Substitutions in a nanobody against a DUF4325 domain-containing protein

The target was a bacterial DUF4325 domain-containing protein: MIMIKVNDHVNQCYSNSDGDVIRVLIADHLGKGQKVSVSFDKIDSISASFVNSAFIDLLEMYTFDTIRQLLGFADSSKSINNLIKKRFSFEVNERSYKKSPKGMMLQPN

The starting nanobody, numbered sequentially along its chain, was: QLQLVESGGGLVQAGGSMRLSCAASRNIKYFLVGWHRQAPGKQRELVAKIYGDRTDYADSVKGRFTISRDNTKNTVYLQMNSLKVEDTAVYYCAAALGRYSSAYWGQGTQVTVSS

Computed backbone of the complex, before any changes:
């Protein structure tokens, strides 16, 4: 079990950039088949933008079954847990019905 | 900052093959990378994308185009087989750290398929 303390790597959990930092750390361990626990110790709140970049974007690299098996959370409030759960639930259900992504996922400069 | 440089475009006969390269100025292992194209008078469209080991393709190129990545060279490739005149376009490489992040774009490379 690998522990990632969010506050060791970002000061706040507001932006997509904050989330990207955390996602890269998670993805490195998941690629090795290692279980990861993400700790929200010293983190009061997180945004949907952070959740999308830190956790939801893992679905672009790994199946939900793999993420569910290897990724866990610690020191998280009920509010944080509910936001993460809601975001994964929506993405997994919608992505199951929409197998062929449409349009541009990347924006021009 | 991330810089992307496309290469490998040119003139090719219909039915032929061509490989495009997108060289990145730094490691793009954790980037979402896509190839887009824009034909004259048309909107830019996503052709293929790669993120980790997962790939996806536009319906119009499935079975003919293959996107791949060599992380040791910081390079993403688009192998285009069975080319059609309709594939004529400027091809752009784009990369973002995630789908919610701003993208970096290359300058584009022209692919012209003659009949």
């Amino acid at each position: 079990m690998i522990m990632i303390k969010v506050n060791d790597h970002v000061n706040q959990c507001y932006s997509n950039s904050d989330g990207d930092v955390i996602r890269v750390l998670i993805a490195d361990h998941l690629g090795k088949g290692q279980k990861v626990s993400v700790s929200f110790d010293k983190i009061d709140s997180i945004s949907a933008s952070f959740v999308n970049s830190a956790f939801i974007d893992l679905l672009e690299m790994y199946t939900f079954d793999t993420i569910r098996q290897l990724l866990g959370f610690a020191d998280s409030s009920k509010s944080i847990n509910n936001l993460i759960k809601k975001r994964f639930s929506f993405e997994v259900n919608e992505r199951s019905y929409k197998k062929s992504p449409k349009g541009m996922m990347l924006q021009p400069n | 900052q991330l810089q992307l440089v496309e290469s490998g475009g040119g003139l090719v006969q219909a039915g032929g093959s061509m490989r495009l390269s997108c060289a990145a100025s730094r490691n793009i292992k954790y980037f979402l990378v896509g190839w887009h194209r824009q034909a004259p008078g048309k909107q830019r469209e996503l052709v293929a994308k790669i993120y980790g080991d997962r790939t996806d393709y536009a319906d119009s190129v499935k079975g003919r185009f293959t996107i791949s990545r060599d992380n040791t060279k910081n390079t993403v490739y688009l192998q285009m087989n069975s080319l059609k005149v309709e594939d004529t376009a400027v091809y752009y490489c784009a990369a973002a750290l995630g789908r919610y992040s701003s993208a970096y774009w290359g300058q584009g490379t022209q692919v012209t398929v003659s009949s």

All structures and binding effects here are predictions, not experimental measurements.

The first candidate, Y51D, lowered computed binding relative to the starting design, the initial reference. In CDR2, Y51 had hydrogen-bonded to the target's R23 and rested against its E60 and M61. The variant could not be placed reliably, but a short carboxylate would plausibly give up that packing and be repelled by E60.

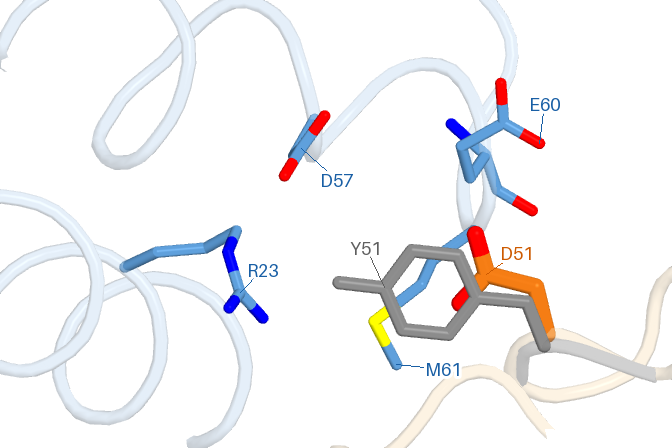
Y51D laid onto the earlier pose, with the old side chain gray, the new one orange and target R23, D57, E60 and M61 blue. Each close-up shows one of several predicted models, with close polar atoms joined by dashes; only those that persist from model to model count as bonds in the text.

With Y30V/R99Y, computed binding went down. Y30 in CDR1 had lain against target V24 and A27 and hydrogen-bonded to D28, while R99 in CDR3 had formed salt bridges with target D57, E60 and E91. No dependable pose emerged, so the smaller side chain at 30, the lost charge at 99, or both could have been responsible.

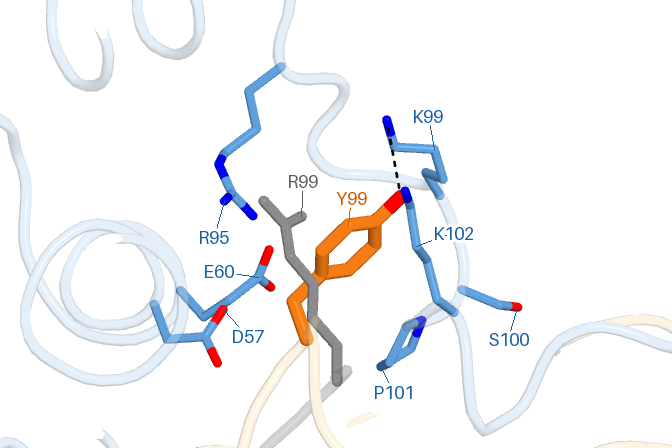
R99Y with target D57, E60, R95 and K99 through K102.

Y100G/S101P, in CDR3, reduced computed binding. Y100 had packed against target N52 and D57, and S101 had hydrogen-bonded to target D20. Glycine removes the ring and loosens the backbone, while proline removes the hydroxyl and restricts it. Either might have disturbed the loop, though the variant's placement was too uncertain to tell.

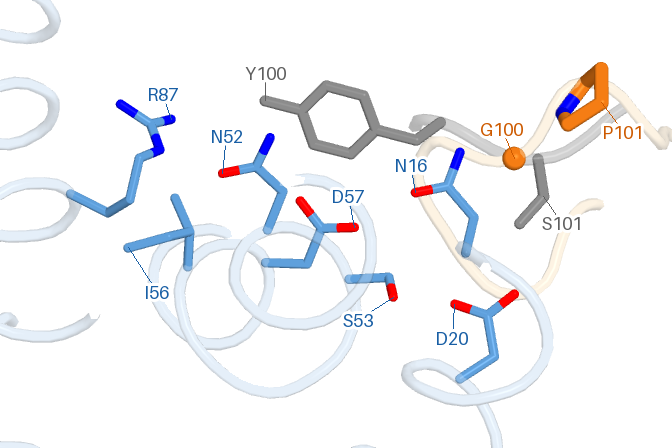
Y100G/S101P with target residues including D20, N52 and D57.

A103G left computed binding about level, and the reference was kept. This CDR3 alanine had sat against target L106, whereas glycine only grazed L106 and N109. The methyl group apparently contributed little.

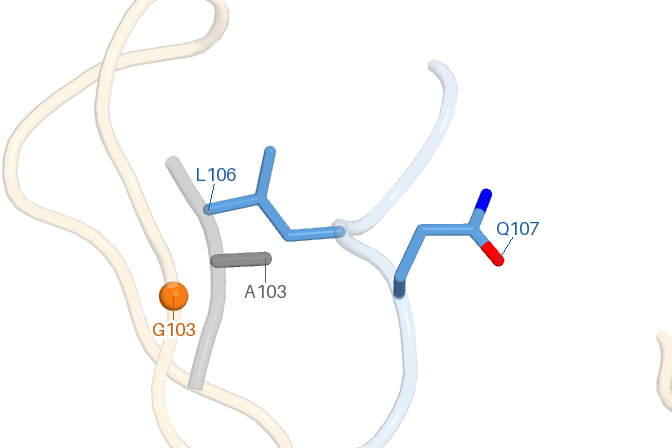
A103G with target L106 and Q107.

Computed binding fell with S101Y. The serine's hydroxyl had been suited to its hydrogen bond with target D20, and tyrosine carries its own much farther out, on a bulky ring. It may not have fitted, but there was no trustworthy pose to check.

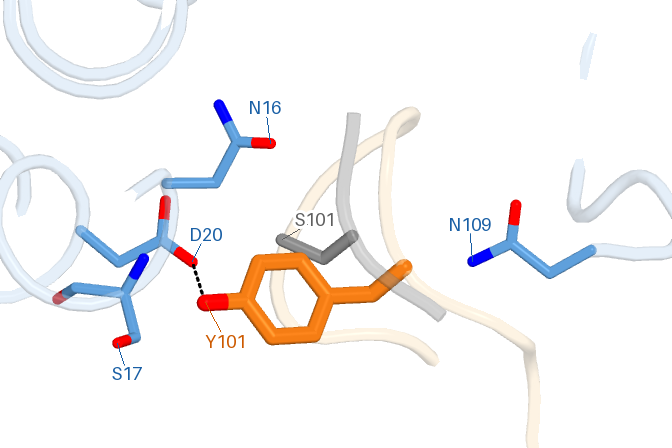
S101Y with target N16, S17, D20 and N109.

G98A/Y100S took computed binding down. G98 in CDR3 had only brushed target D20, R23 and D57, so alanine may have crowded the site or altered the turn, while serine removed the ring that had met target N52 and D57. The complex was poorly defined, and the two effects could not be separated.

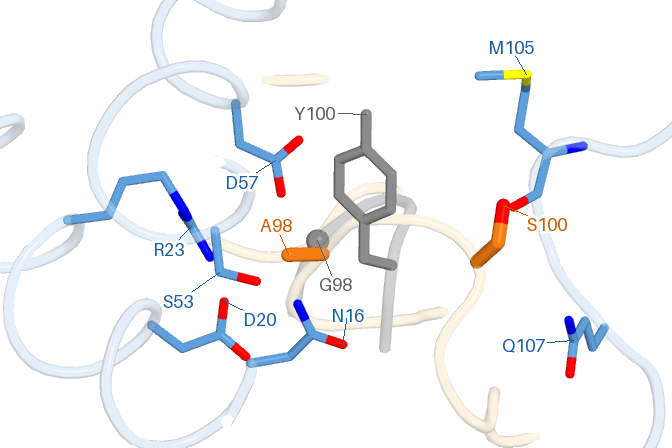
G98A/Y100S laid onto the earlier pose, with target residues including N16, D20, R23 and D57.

For Y51F/R99P, computed binding dropped, and no convincing pose was found. Phenylalanine keeps the ring but lacks the hydroxyl for bonding to target R23. Proline cannot make the arginine's salt bridges and has no backbone NH, the likely donor in that residue's hydrogen bond to target D57. Proline looked the harsher change, but neither was tested alone.

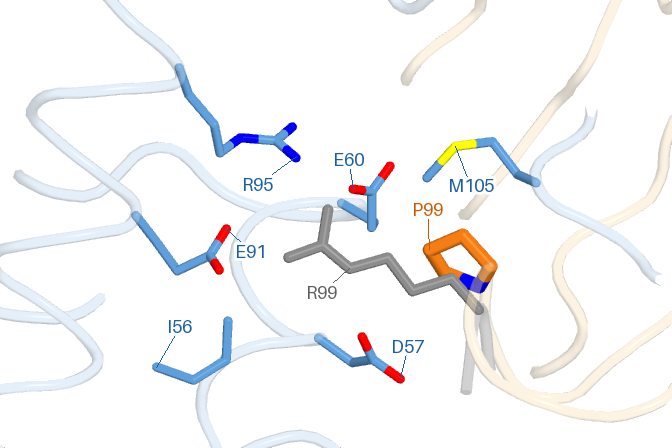
R99P laid onto the earlier pose, with target residues including D57, E60, E91 and R95.

Y30F made no appreciable difference to computed binding and was not adopted. Phenylalanine still covered target V24 and A27, and it leaned on D28 where tyrosine had made a hydrogen bond. This suggested that the hydroxyl was dispensable as long as a ring lay over that small hydrophobic patch.

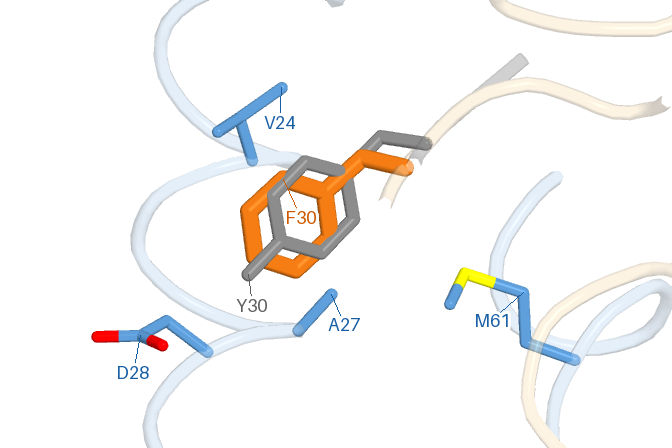
Y30F with target V24, A27, D28 and M61.

Y51W sent computed binding up sharply and became the reference. The tyrosine's hydrogen bond to target R23 was gone, but the indole packed against R23 and D57 as well as E60 and M61. Elsewhere, the binder's R54 gained contact with target E60, and its Y100 came away from target D57. The broader ring probably covered the methionine and the aliphatic parts of the charged side chains more fully, which outweighed the lost bond.

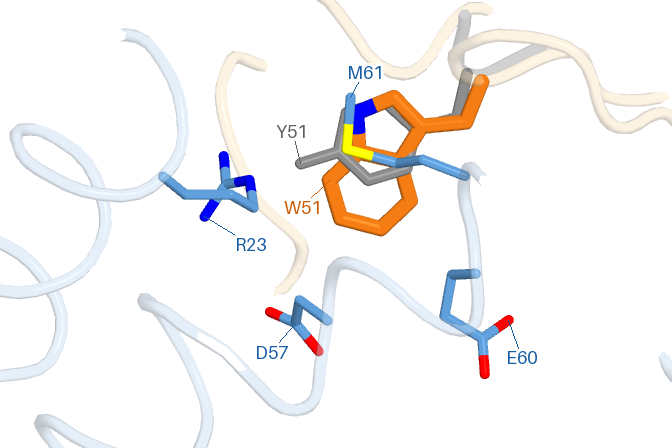
Y51W with target R23, D57, E60 and M61.

On that background, F31Y/D53E raised computed binding, and both substitutions were carried into the new reference. Position 31 in CDR1 had no persistent target contact with either ring. In CDR2, E53 did what D53 had done, making a main-chain hydrogen bond with the backbone of target M61 and resting against Y62. Meanwhile the binder's H36 lost contact with target M104, and its R99 lost both packing and a salt bridge with target E60. These contacts did not explain the gain, and neither substitution could be credited alone.

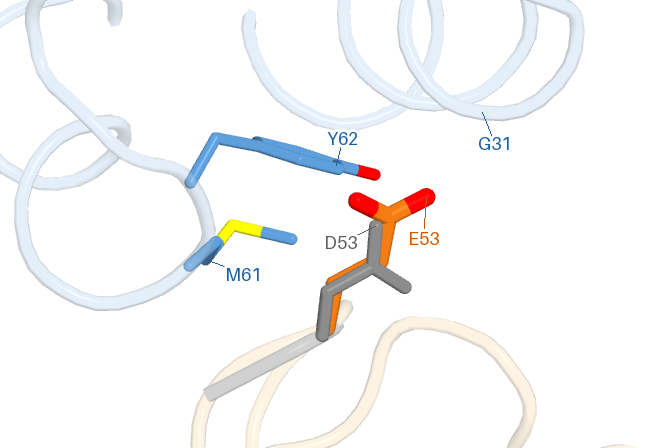
D53E with target G31, M61 and Y62.

W51N brought computed binding down steeply. The variant had no well-defined position on the target, and a small polar amide could hardly span target R23, D57, E60 and M61 as the indole had. Together with Y51D, this pointed to a need for a large aromatic surface, since even an uncharged small residue fared badly.

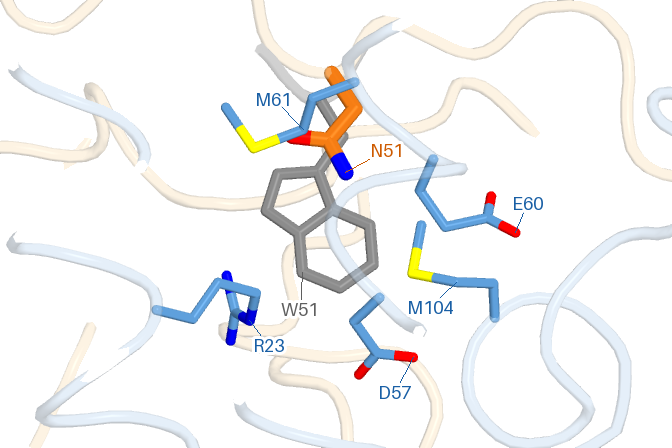
W51N with target R23, D57, E60, M61 and M104.

Computed binding held roughly steady with R99K/S101K, so the reference stood. R99 had formed a salt bridge with target D57 and touched M104, whereas lysine paired with both D57 and E60. At 101, where serine now barely reached target D20, lysine formed a salt bridge with it and hydrogen-bonded to target S17. The binder's A103 also gained a backbone hydrogen bond with target Q107. The added polar contacts may only have repaid the cost of desolvating and ordering the lysines.

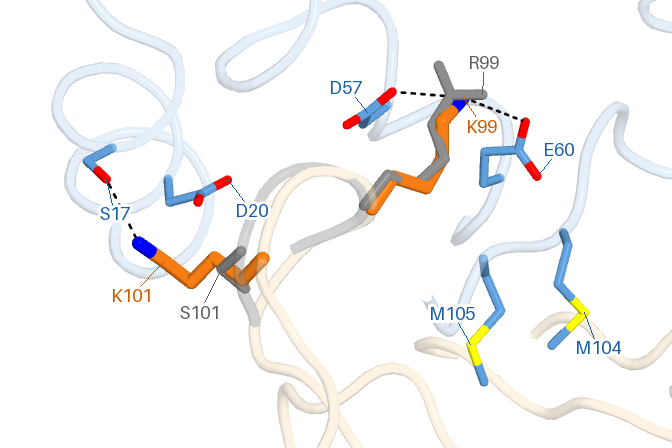
R99K/S101K with target S17, D20, D57, E60, M104 and M105.

K49W caused a large fall in computed binding. This CDR2 lysine had lain against target G103, but tryptophan met P101 instead, and the nanobody shifted. Its W51 lost target R23, and its E53 lost the backbone bond to target M61 and the contact with Y62. New contacts from binder Y30, R54 and L97 to target M61, E60 and V24, respectively, did not compensate. The bulky ring seemed to have pushed CDR2 out of its seat.

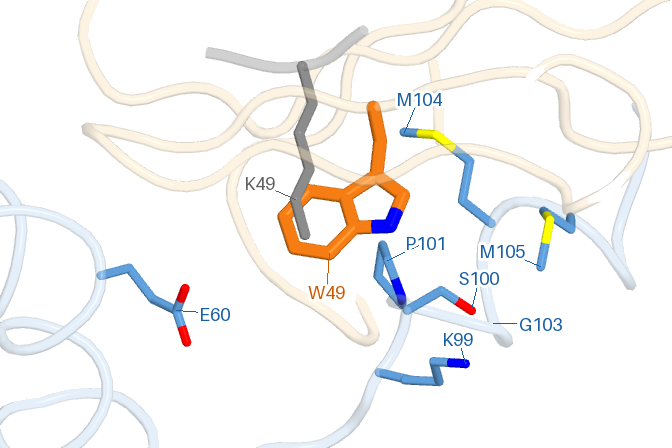
K49W with target residues including E60, P101 and G103.

With G34Y/R54Q, computed binding went far down. G34 in CDR1 had scarcely reached target L106, while tyrosine packed against it and hydrogen-bonded to its backbone. R54 in CDR2 had bonded to the backbones of target L59 and M61 and lain along E60, M61 and Y62, while glutamine merely skimmed E60. The pose moved, separating binder W51 from target R23, and binder E53 left target Y62 and switched its backbone bond from M61 to E60. Either the added bulk or the missing arginine could have driven this.

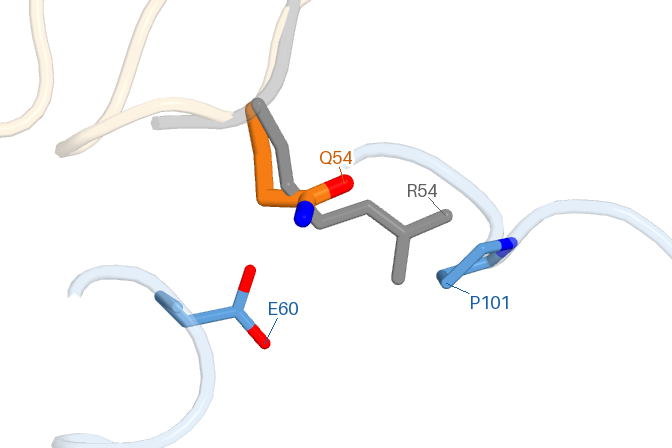
R54Q with target E60 and P101, the old binder laid onto the new pose.

R54W cut computed binding heavily. Tryptophan packed against the target's E60 and K99 but made neither of the arginine's hydrogen bonds to the L59 and M61 backbones. The binder's E53 also lost target M61 and Y62, and its W105 lost target P108, although its R99 regained a salt bridge with target E60. A long, flexible hydrogen-bond donor probably suited this helix end, where backbone carbonyls tend to be exposed, better than a rigid ring.

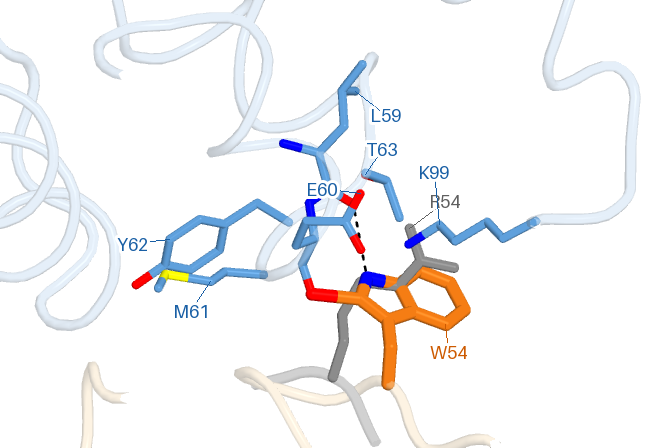
R54W with target L59 through T63 and K99.

W51E/R54N lowered computed binding greatly and gave no credible pose. Glutamate put a negative charge where the indole had met target D57 and E60, and asparagine was presumably too short to reach the target's L59 backbone as arginine had. Both positions had been sensitive to single substitutions, so both may have contributed.

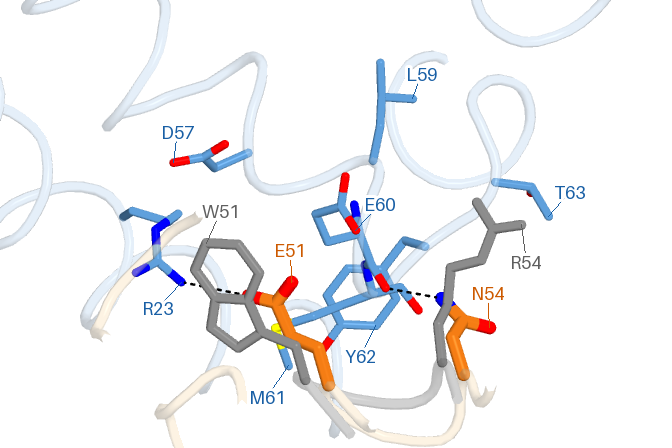
W51E/R54N with target R23, D57 and L59 through T63.

The best design overall was F31Y/Y51W/D53E, with a confidently modelled interface and computed binding far above the start: QLQLVESGGGLVQAGGSMRLSCAASRNIKYYLVGWHRQAPGKQRELVAKIWGERTDYADSVKGRFTISRDNTKNTVYLQMNSLKVEDTAVYYCAAALGRYSSAYWGQGTQVTVSS

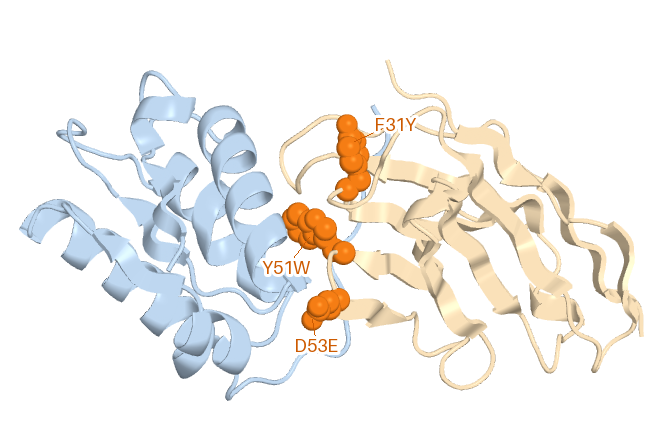
The final complex, with the target pale blue, the binder pale orange and the F31Y/Y51W/D53E side chains as orange spheres.

The predictions favored, above all, a binder with CDR2 seated against target residues 57 to 62. That meant tryptophan at 51, spread over target R23, D57, E60 and M61, and arginine at 54, reaching the target's L59 backbone, with the main chain at 53 and 54 bonded to target M61. Binder Y31 and E53 were favored as a pair, for reasons the contacts left open.

Around that core, either tyrosine or phenylalanine at 30 served over target V24 and A27. Every candidate that held its ground kept a positive side chain at 99 and tyrosine at 100, although neither position was changed alone. The binder's L32, H36, L46, A94 and W105 gave the target's M104 to P108 segment a largely nonpolar surface, but were never varied.

The predictions disfavored small polar or acidic residues at 51, tryptophan at 49 or 54, tyrosine at 101, and the paired substitutions that put proline into CDR3 or removed the ring at 100. Extra contacts were no guarantee of higher computed binding, least of all when they came at the expense of CDR2's hold on target M61 and Y62.